# Shaping a minibinder for a sulfate transporter's STAS domain

The target is the STAS domain of high affinity sulfate transporter 1 from Stylosanthes hamata.

Target sequence: QYPKAAQIPGMLIIRVDSAIYFSNSNYIKERILRWLIDEGAQRTESELPEIQHLITEMSPVPDIDTSGIHAFEELYKTLQKREVQLILANPGPVVIEKLHASKLTELIGEDKIFLTVADAVATY

Starting binder sequence: NLFRGGRLPRARVGEVTAYLMPAEHDGEPRVRLLVIHRDDKASFILTEEEAERFLERFPEFARAVEEARQ

Predicted complex (target, then binder):
């Protein structure tokens, strides 16, 4: 009854479902990294391409504070060491304002910010 | 079509950055123009037609400034 979920080669897509504040920022970062490690291991076992892009779908994120920014900076640095590109999809205007003010948009690269997950997938 | 490219449209001139973002008003599609300069920001909700017209007039602003200098 349940169709087999298709895995997109080379990509991991994660939806962030809440504001990113002091109280949850480290949990969100650690959860994303755990997912990356677990999915990477599963794909290696299945002889699938390694993950090269991590896409965070951000439409459900209404706001982010300085702790959330720092968590995403650390996420970016960790992904970079693993040769995984961090991609942002569909951030809202408040989130964009905060990412811009903190220069996180410059760190990640403005060309890594997409309107939708589908647009990001089509690019890579 | 302002969002054809898939990436979040932006332009940057010096310390001014402008983003175009999808938006809506009363269920109708709209365009948000978000302009950021240092700690200052302004946001405007435009129709798609208004946004397209605004973009078409940017070179006109540059020429008007140059003409005013003479």
């Amino acid at each position: 009854q349940y169709p087999k979920a298709a895995q997109i080669p080379g990509m991991l897509i994660i939806r962030v479902d809440s504001a990113i504040y002091f109280s949850n920022s480290n949990y969100i970062k650690e959860r994303i990294l755990r997912w990356l490690i677990d999915e990477g291991a599963q794909r290696t076992e299945s002889e699938l391409p390694e993950i090269q892009h991590l896409i965070t779908e951000m439409s459900p994120v209404p706001d982010i504070d300085t702790s959330g920014i720092h968590a995403f900076e650390e996420l970016y640095k960790t992904l970079q060491k693993r040769e995984v590109q961090l991609i942002l999809a569909n951030p809202g205007p408040v989130v964009i304002e905060k990412l811009h003010a903190s220069k996180l948009t410059e760190l990640i690269g403005e060309d890594k910010i997409f309107l939708t997950v589908a647009d990001a997938v089509a690019t890579y | 079509n302002l969002f054809r490219g898939g990436r979040l449209p932006r332009a940057r001139v010096g310390e001014v950055t402008a983003y175009l973002m999808p938006a809506e008003h009363d269920g109708e599609p709209r365009v948000r123009l978000l302009v950021i300069h240092r700690d200052d920001k302004a946001s405007f909700i435009l129709t798609e037609e208004e946004a397209e017209r605004f973009l078409e007039r940017f070179p006109e602003f540059a020429r008007a400034v140059e003409e005013a200098r003479q």

All structures and binding effects described here are computed, and none has been measured.

## The binder's opening loop and nearby strands

Step 1. What does Pro9→Ile do in the binder's opening loop? The starting design, our first template, has no reliable placement on the target, so none of its residues has known partners.

Prediction: The substitution is predicted to be harmless but brings no gain. Placement remains uncertain, and the template, meaning the best design so far, stays.

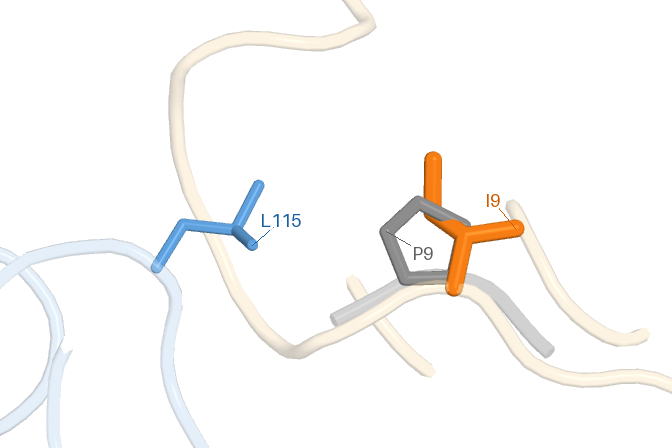
Pro9→Ile near target Leu115, with the old side chain gray, the new one orange and the target's residues blue. Throughout, dashed lines are the polar contacts of just the one model drawn; the description keeps to bonds found in a majority of the models.

Step 2. What about Arg10→Tyr, Tyr19→Met and Leu34→Tyr, one on each of the binder's first three strands?

Prediction: This redistribution of aromatic rings is expected to hurt. Neither version docks convincingly, so contacts cannot say why.

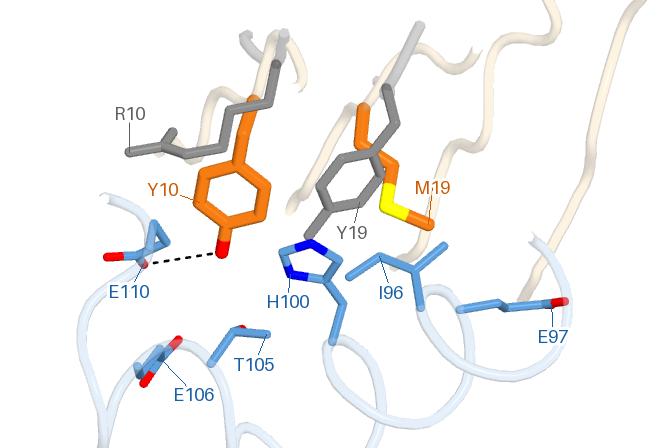
Tyr19→Met and Arg10→Tyr, with target Ile96, His100 and Glu110 among the residues shown.

Step 3. How does Pro9→Ile fare alongside Leu34→Asn and Ile36→Tyr on the third strand?

Prediction: The trio is predicted to be harmful, again without a trustworthy pose. Since Pro9→Ile alone is neutral, suspicion falls on the strand substitutions.

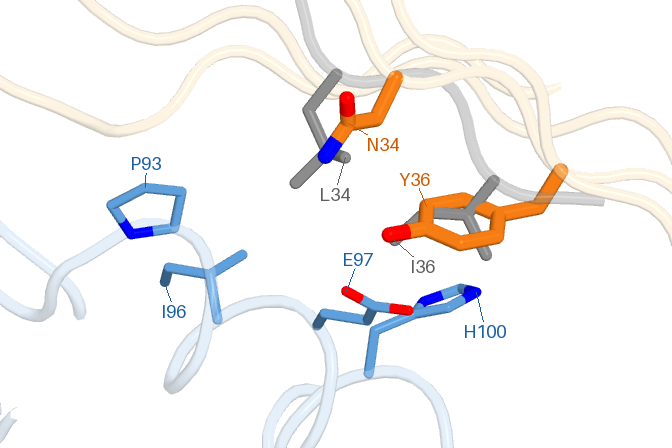
Ile36→Tyr and Leu34→Asn beside target Pro93, Ile96, Glu97 and His100.

Step 4. Does Tyr19→Phe, which removes a hydroxyl from the second strand, make a difference?

Prediction: It is expected neither to help nor to hurt. With the binder still unplaced, this says little about the hydroxyl's value in a formed interface.

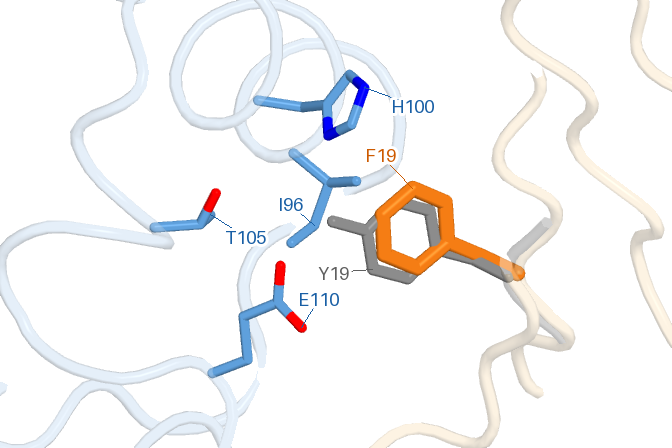
Tyr19→Phe with target Ile96, His100, Thr105 and Glu110.

Step 5. What happens when Arg7→Leu and Pro9→Val make the loop more hydrophobic?

Prediction: The pair is predicted to be harmful. No clear binding mode emerges to explain it, and the starting design remains the template.

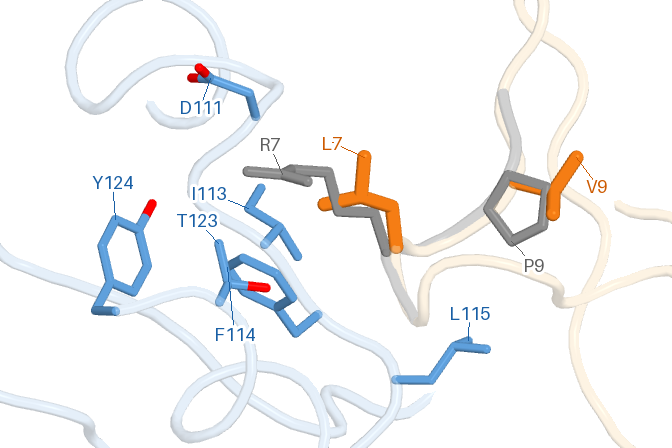
Arg7→Leu and Pro9→Val near target Asp111, Ile113, Phe114 and Leu115.

## The face of the binder's sheet

Step 6. How does the sheet respond to Tyr19→Asn and Met21→Tyr on the second strand, plus Ile36→Asn on the third?

Prediction: Together they are expected to hurt, and docking stays unresolved. Asparagine generally suits strands poorly, which may contribute.

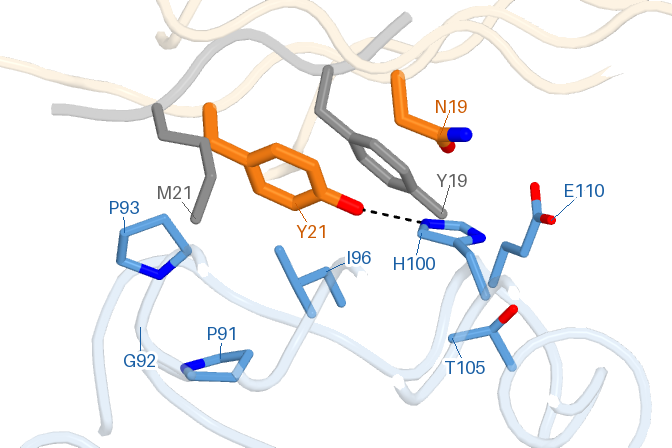
Tyr19→Asn and Met21→Tyr with target Pro93, Ile96, His100 and Glu110.

Step 7. What comes of Met21→Phe on the second strand with Lys41→Ser on the fourth? Neither old residue has an established contact.

Prediction: The pair is predicted to be very helpful and gives the new template. The binder now takes a definite position, with Phe21 against target Gly92, Pro93 and Ile96, and Ser41 touching and hydrogen bonding to target Glu97. A flat, nonpolar ring plausibly suits the surface where that target helix begins, though neither substitution is tested alone.

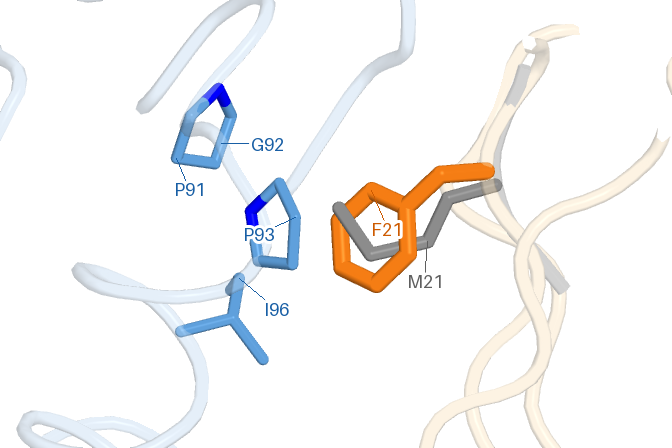
Met21→Phe beside target Pro91, Gly92, Pro93 and Ile96.

Step 8. What follows from Arg32→Glu, Ser43→Thr and Arg69→Leu? Arg32, on the third strand, rests on target Pro93. Ser43 on the fourth strand and Arg69 in the binder's helix have no lasting partners.

Prediction: The set is expected to help slightly, and all three are carried forward. Glu32 still meets target Pro93, the other two remain out of contact, and binder Arg12 loses a salt bridge to target Glu106. These contacts do not account for the gain.

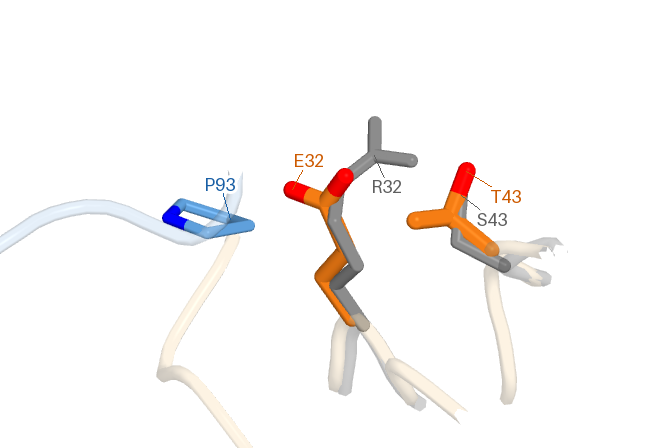
Arg32→Glu and Ser43→Thr with target Pro93.

Step 9. What is the effect of Arg10→Trp with Ile36→Lys? Binder Arg10 forms a salt bridge with target Glu110, while Ile36 lies against target Glu97 and His100.

Prediction: This combination is predicted to be very harmful, and the binder loses its defined position. Removing the salt bridge or putting a charge in place of isoleucine's branched hydrocarbon could be responsible.

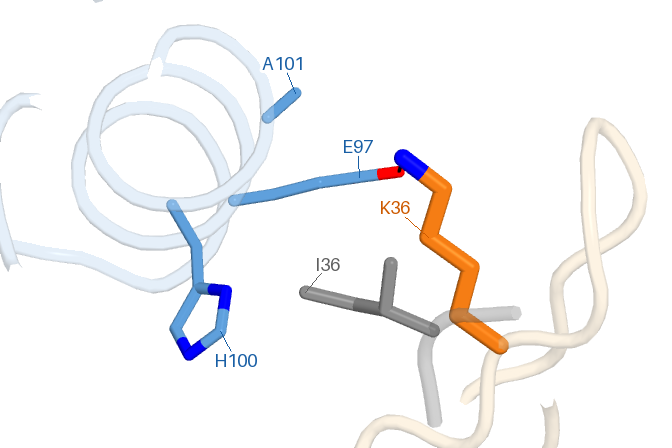
Ile36→Lys near target Glu97, His100 and Ala101.

Step 10. What do Ala11→Val and the reversal Glu32→Arg bring? Ala11, on the first strand, makes no consistent contact, and Glu32 touches target Pro93.

Prediction: They are predicted to be harmless, leaving the template as it is. Val11 finds no partner, Arg32 touches target Pro93, and binder Arg12 regains its bridge to target Glu106. Position 32 seems to accept either charge, perhaps because the proline meets the side chain's carbon stem.

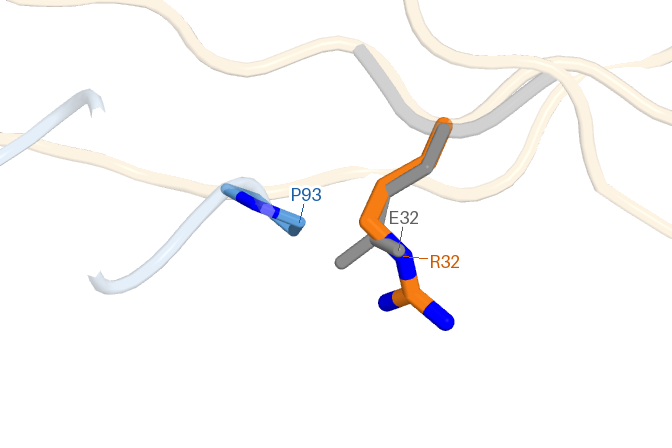
Glu32→Arg next to target Pro93.

## The binder's N-terminus and second strand

Step 11. Does Leu2→Ile matter, at a loop position with no persistent target contact?

Prediction: It is expected to help a little and joins the template. Ile2 has no steady partner either, so the interface offers no explanation.

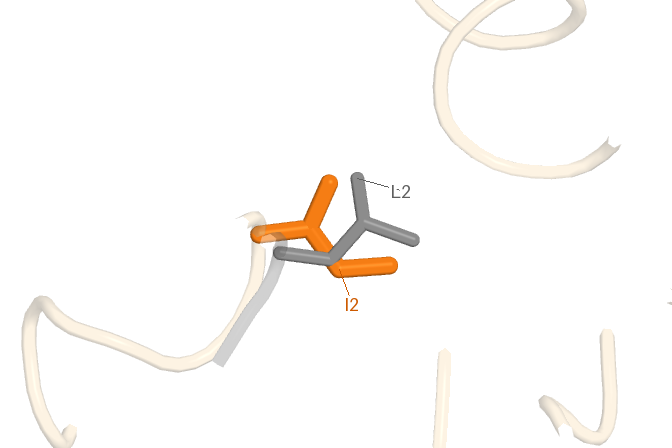
Leu2→Ile, with no target residue close enough to draw.

Step 12. How does Thr17→Asn play out? On the second strand, Thr17 leans on target His100 and hydrogen bonds to it.

Prediction: The swap is predicted to be harmless, and Thr17 stays. Asn17 preserves both interactions, while binder Leu34 picks up target Pro93 and Ile96. Either small polar side chain appears able to partner the histidine.

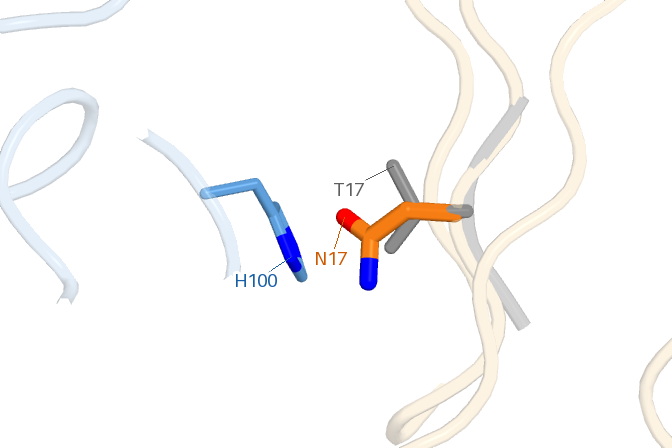
Thr17→Asn beside target His100.

Step 13. What does the larger ring of Phe21→Trp do? Phe21 covers target Gly92, Pro93 and Ile96.

Prediction: Tryptophan is expected to hurt slightly, so Phe21 stays. Trp21 keeps those contacts and adds a hydrogen bond to the backbone of target Pro91. Binder Pro9 replaces Pro22 against target Leu115, binder Leu34 reaches target Pro93, and binder Ser41 slips off target Glu97. The extra bulk may shift the sheet enough to outweigh the new bond.

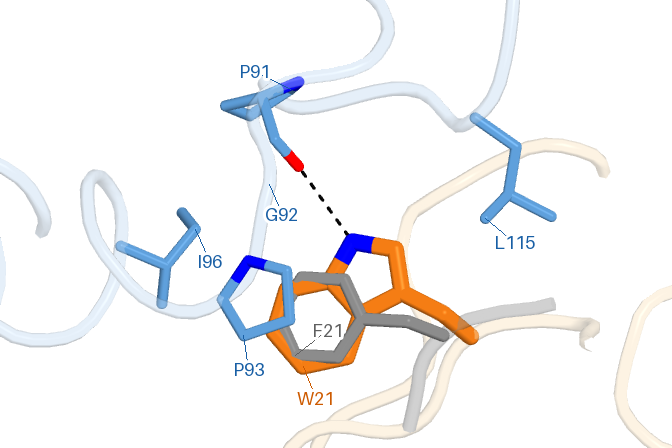
Phe21→Trp with target Pro91, Gly92, Pro93, Ile96 and Leu115.

## Around the target's Glu110 to Leu115 loop

Step 14. What happens with Arg7→Ile? In the binder's loop, Arg7 lies against target Asp111 and Phe114 and hydrogen bonds to the aspartate's backbone.

Prediction: Isoleucine is predicted to be harmless but is not adopted. It keeps both neighbors without the hydrogen bond. Binder Pro9 gains target Leu115, binder Arg12 bridges to target Glu110, and binder Ser41 leaves target Glu97. The lost bond may be dispensable, or offset by the new contacts.

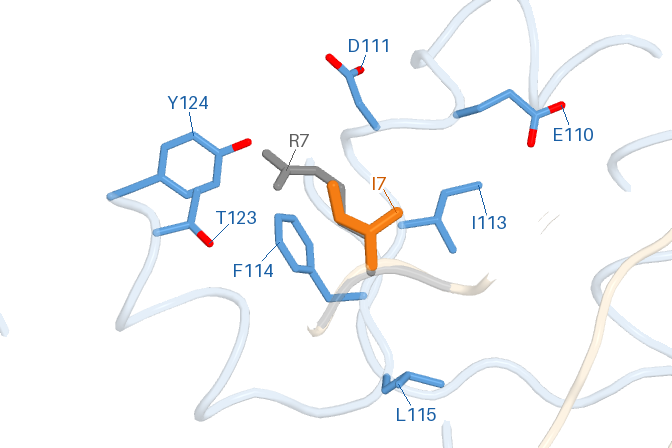
Arg7→Ile among target Glu110, Asp111, Phe114 and Leu115.

Step 15. How do Phe3→Ile, Thr17→Asn and Leu34→Tyr combine? The binder's loop residue Phe3 touches target Leu115, Thr17 bonds to target His100, and Leu34 meets target Glu97.

Prediction: They are expected to hurt badly, leaving no dependable pose. Asn17 is tolerated alone, so the likelier causes are the ring removed at position 3, the ring added at 34, or both.

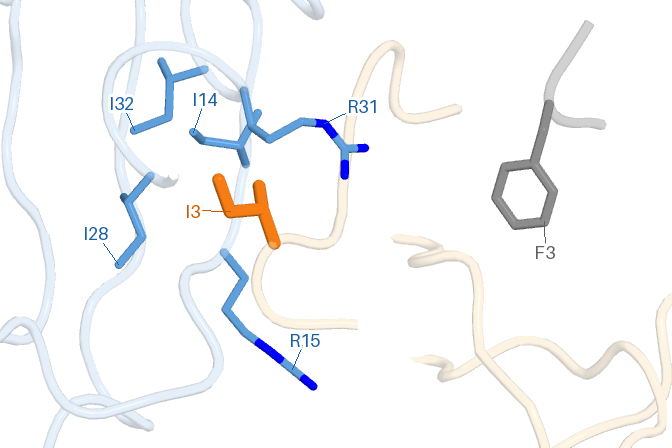
Phe3→Ile, with the old binder laid onto the new pose, near target Ile14, Arg15, Ile28, Arg31 and Ile32.

Step 16. What about Arg7→Gln, His37→Asp and Arg63→Glu? Arg7 contacts target Asp111 and Phe114, whereas the binder's third-strand His37 and helical Arg63 lack regular partners.

Prediction: The set is predicted to be very harmful, and placement becomes uncertain. Each substitution makes the binder more negative, which may sit poorly with target Glu97, Glu110 and Asp111.

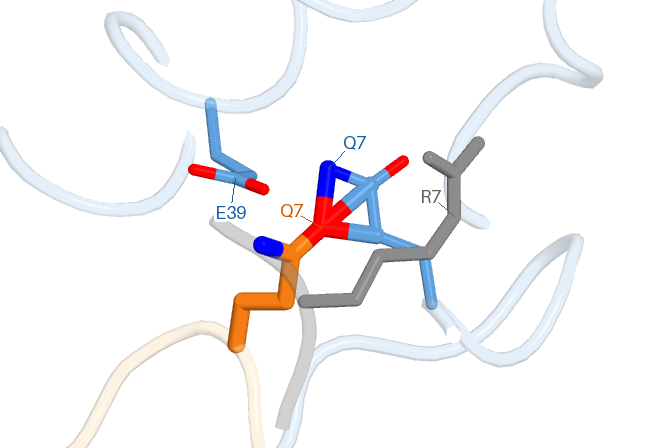
Arg7→Gln, with the old binder overlaid on the new pose, near target Gln7 and Glu39.

Step 17. How does Arg10→Trp fare when paired with Ser41→Leu? Binder Arg10 bridges to target Glu110, and Ser41 touches target Glu97.

Prediction: The pair is predicted to be harmless, and the template holds. Trp10 and Leu41 touch the same partners, and binder Arg12 takes over the salt bridge. Binder Tyr19 gains a hydrogen bond to target Thr105, Thr17 loses its bond to target His100, and Ile36 parts from target Glu97. Tryptophan's acceptance here points to Lys36 as the problem in step 9, without proving it.

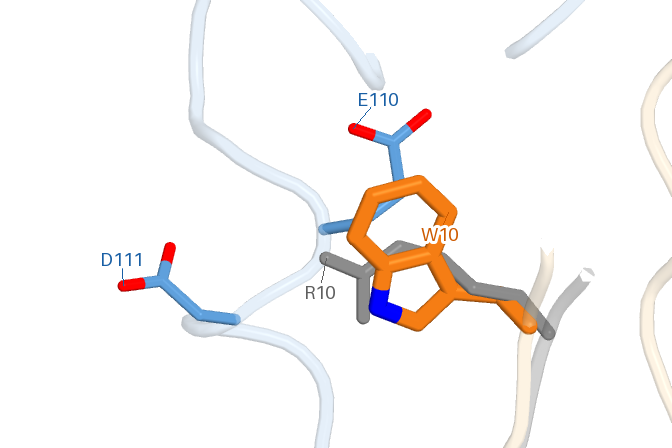
Arg10→Trp beside target Glu110 and Asp111.

Step 18. What results from Arg7→Leu, Tyr19→Thr and Phe21→Leu? Binder Tyr19 spans target Ile96, His100 and Glu110, hydrogen bonding to the last. Arg7 meets target Asp111 and Phe114, and Phe21 covers target Gly92, Pro93 and Ile96.

Prediction: These are expected to hurt severely, and the binder no longer docks reliably. Because position 7 tolerates isoleucine, losing the two rings is the more plausible cause, as smaller side chains would cover less of the target helix.

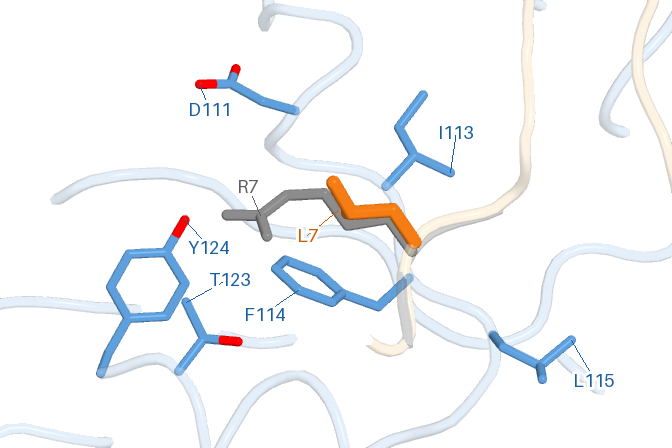
Arg7→Leu near target Asp111, Ile113, Phe114 and Leu115.

Step 19. What do Arg10→Ala and Pro22→Leu do together? Binder Arg10 pairs with target Glu110, and Pro22, on the second strand, sits against target Leu115.

Prediction: They are predicted to be very harmful, with no settled pose. Alanine may be too short to reach the glutamate as arginine and tryptophan do, or replacing the proline may reshape the strand.

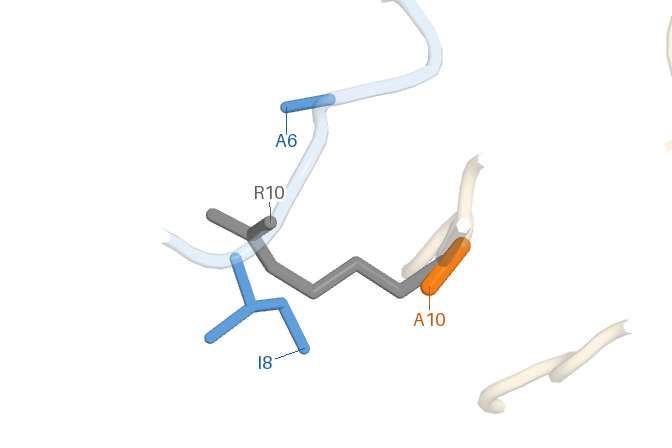
Arg10→Ala, with the old binder superposed on the new pose, near target Ala6 and Ile8.

## The whole interface

The best design is the template from step 11, predicted to be far better than the start. It carries Leu2→Ile, Met21→Phe, Arg32→Glu, Lys41→Ser, Ser43→Thr and Arg69→Leu.

Final binder sequence: NIFRGGRLPRARVGEVTAYLFPAEHDGEPRVELLVIHRDDSATFILTEEEAERFLERFPEFARAVEEALQ

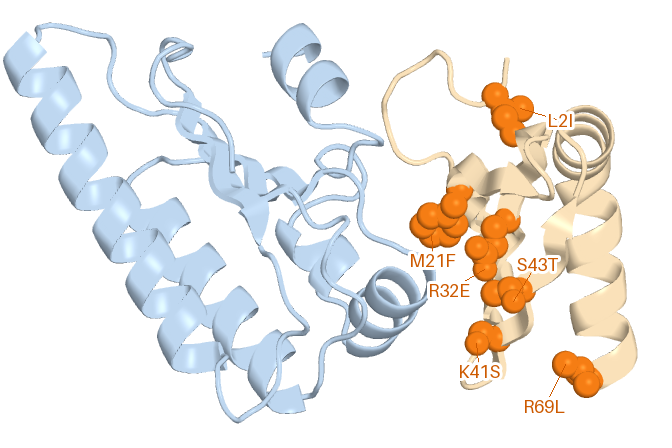
The final complex, with the target pale blue, the binder pale orange and side chains that differ from the start as orange spheres.

The predictions favor a sheet that lays aromatic rings against the target helix running from Pro93 to His100. Binder position 21 does well with phenylalanine, slightly better than with tryptophan, and Tyr19 links that helix to target Glu110. Beside them, the binder's aliphatic Leu34 and Ile36 lie against target Glu97, while threonine or asparagine at 17 hydrogen bonds to target His100.

Along the target's loop, the modelled binder uses the backbones of Gly6 and Leu8 to hydrogen bond with those of target Leu115 and Ile113, respectively. Its nonpolar Phe3 and Pro22 also touch target Leu115. Other binder positions allow some choice: arginine or isoleucine at 7 and, in the combinations tried, arginine or tryptophan at 10, either charge at 32, and serine or leucine at 41.

The predictions disfavor combinations that shrink the rings at 19 and 21, put lysine at 36, pair Ile3 with Tyr34 or Ala10 with Leu22, or make the binder markedly more negative. Each warning comes from substitutions made together, so none condemns a single residue. Overall, they favor keeping the aromatic and aliphatic center intact, with polar partners for the target's histidine and acidic residues around it.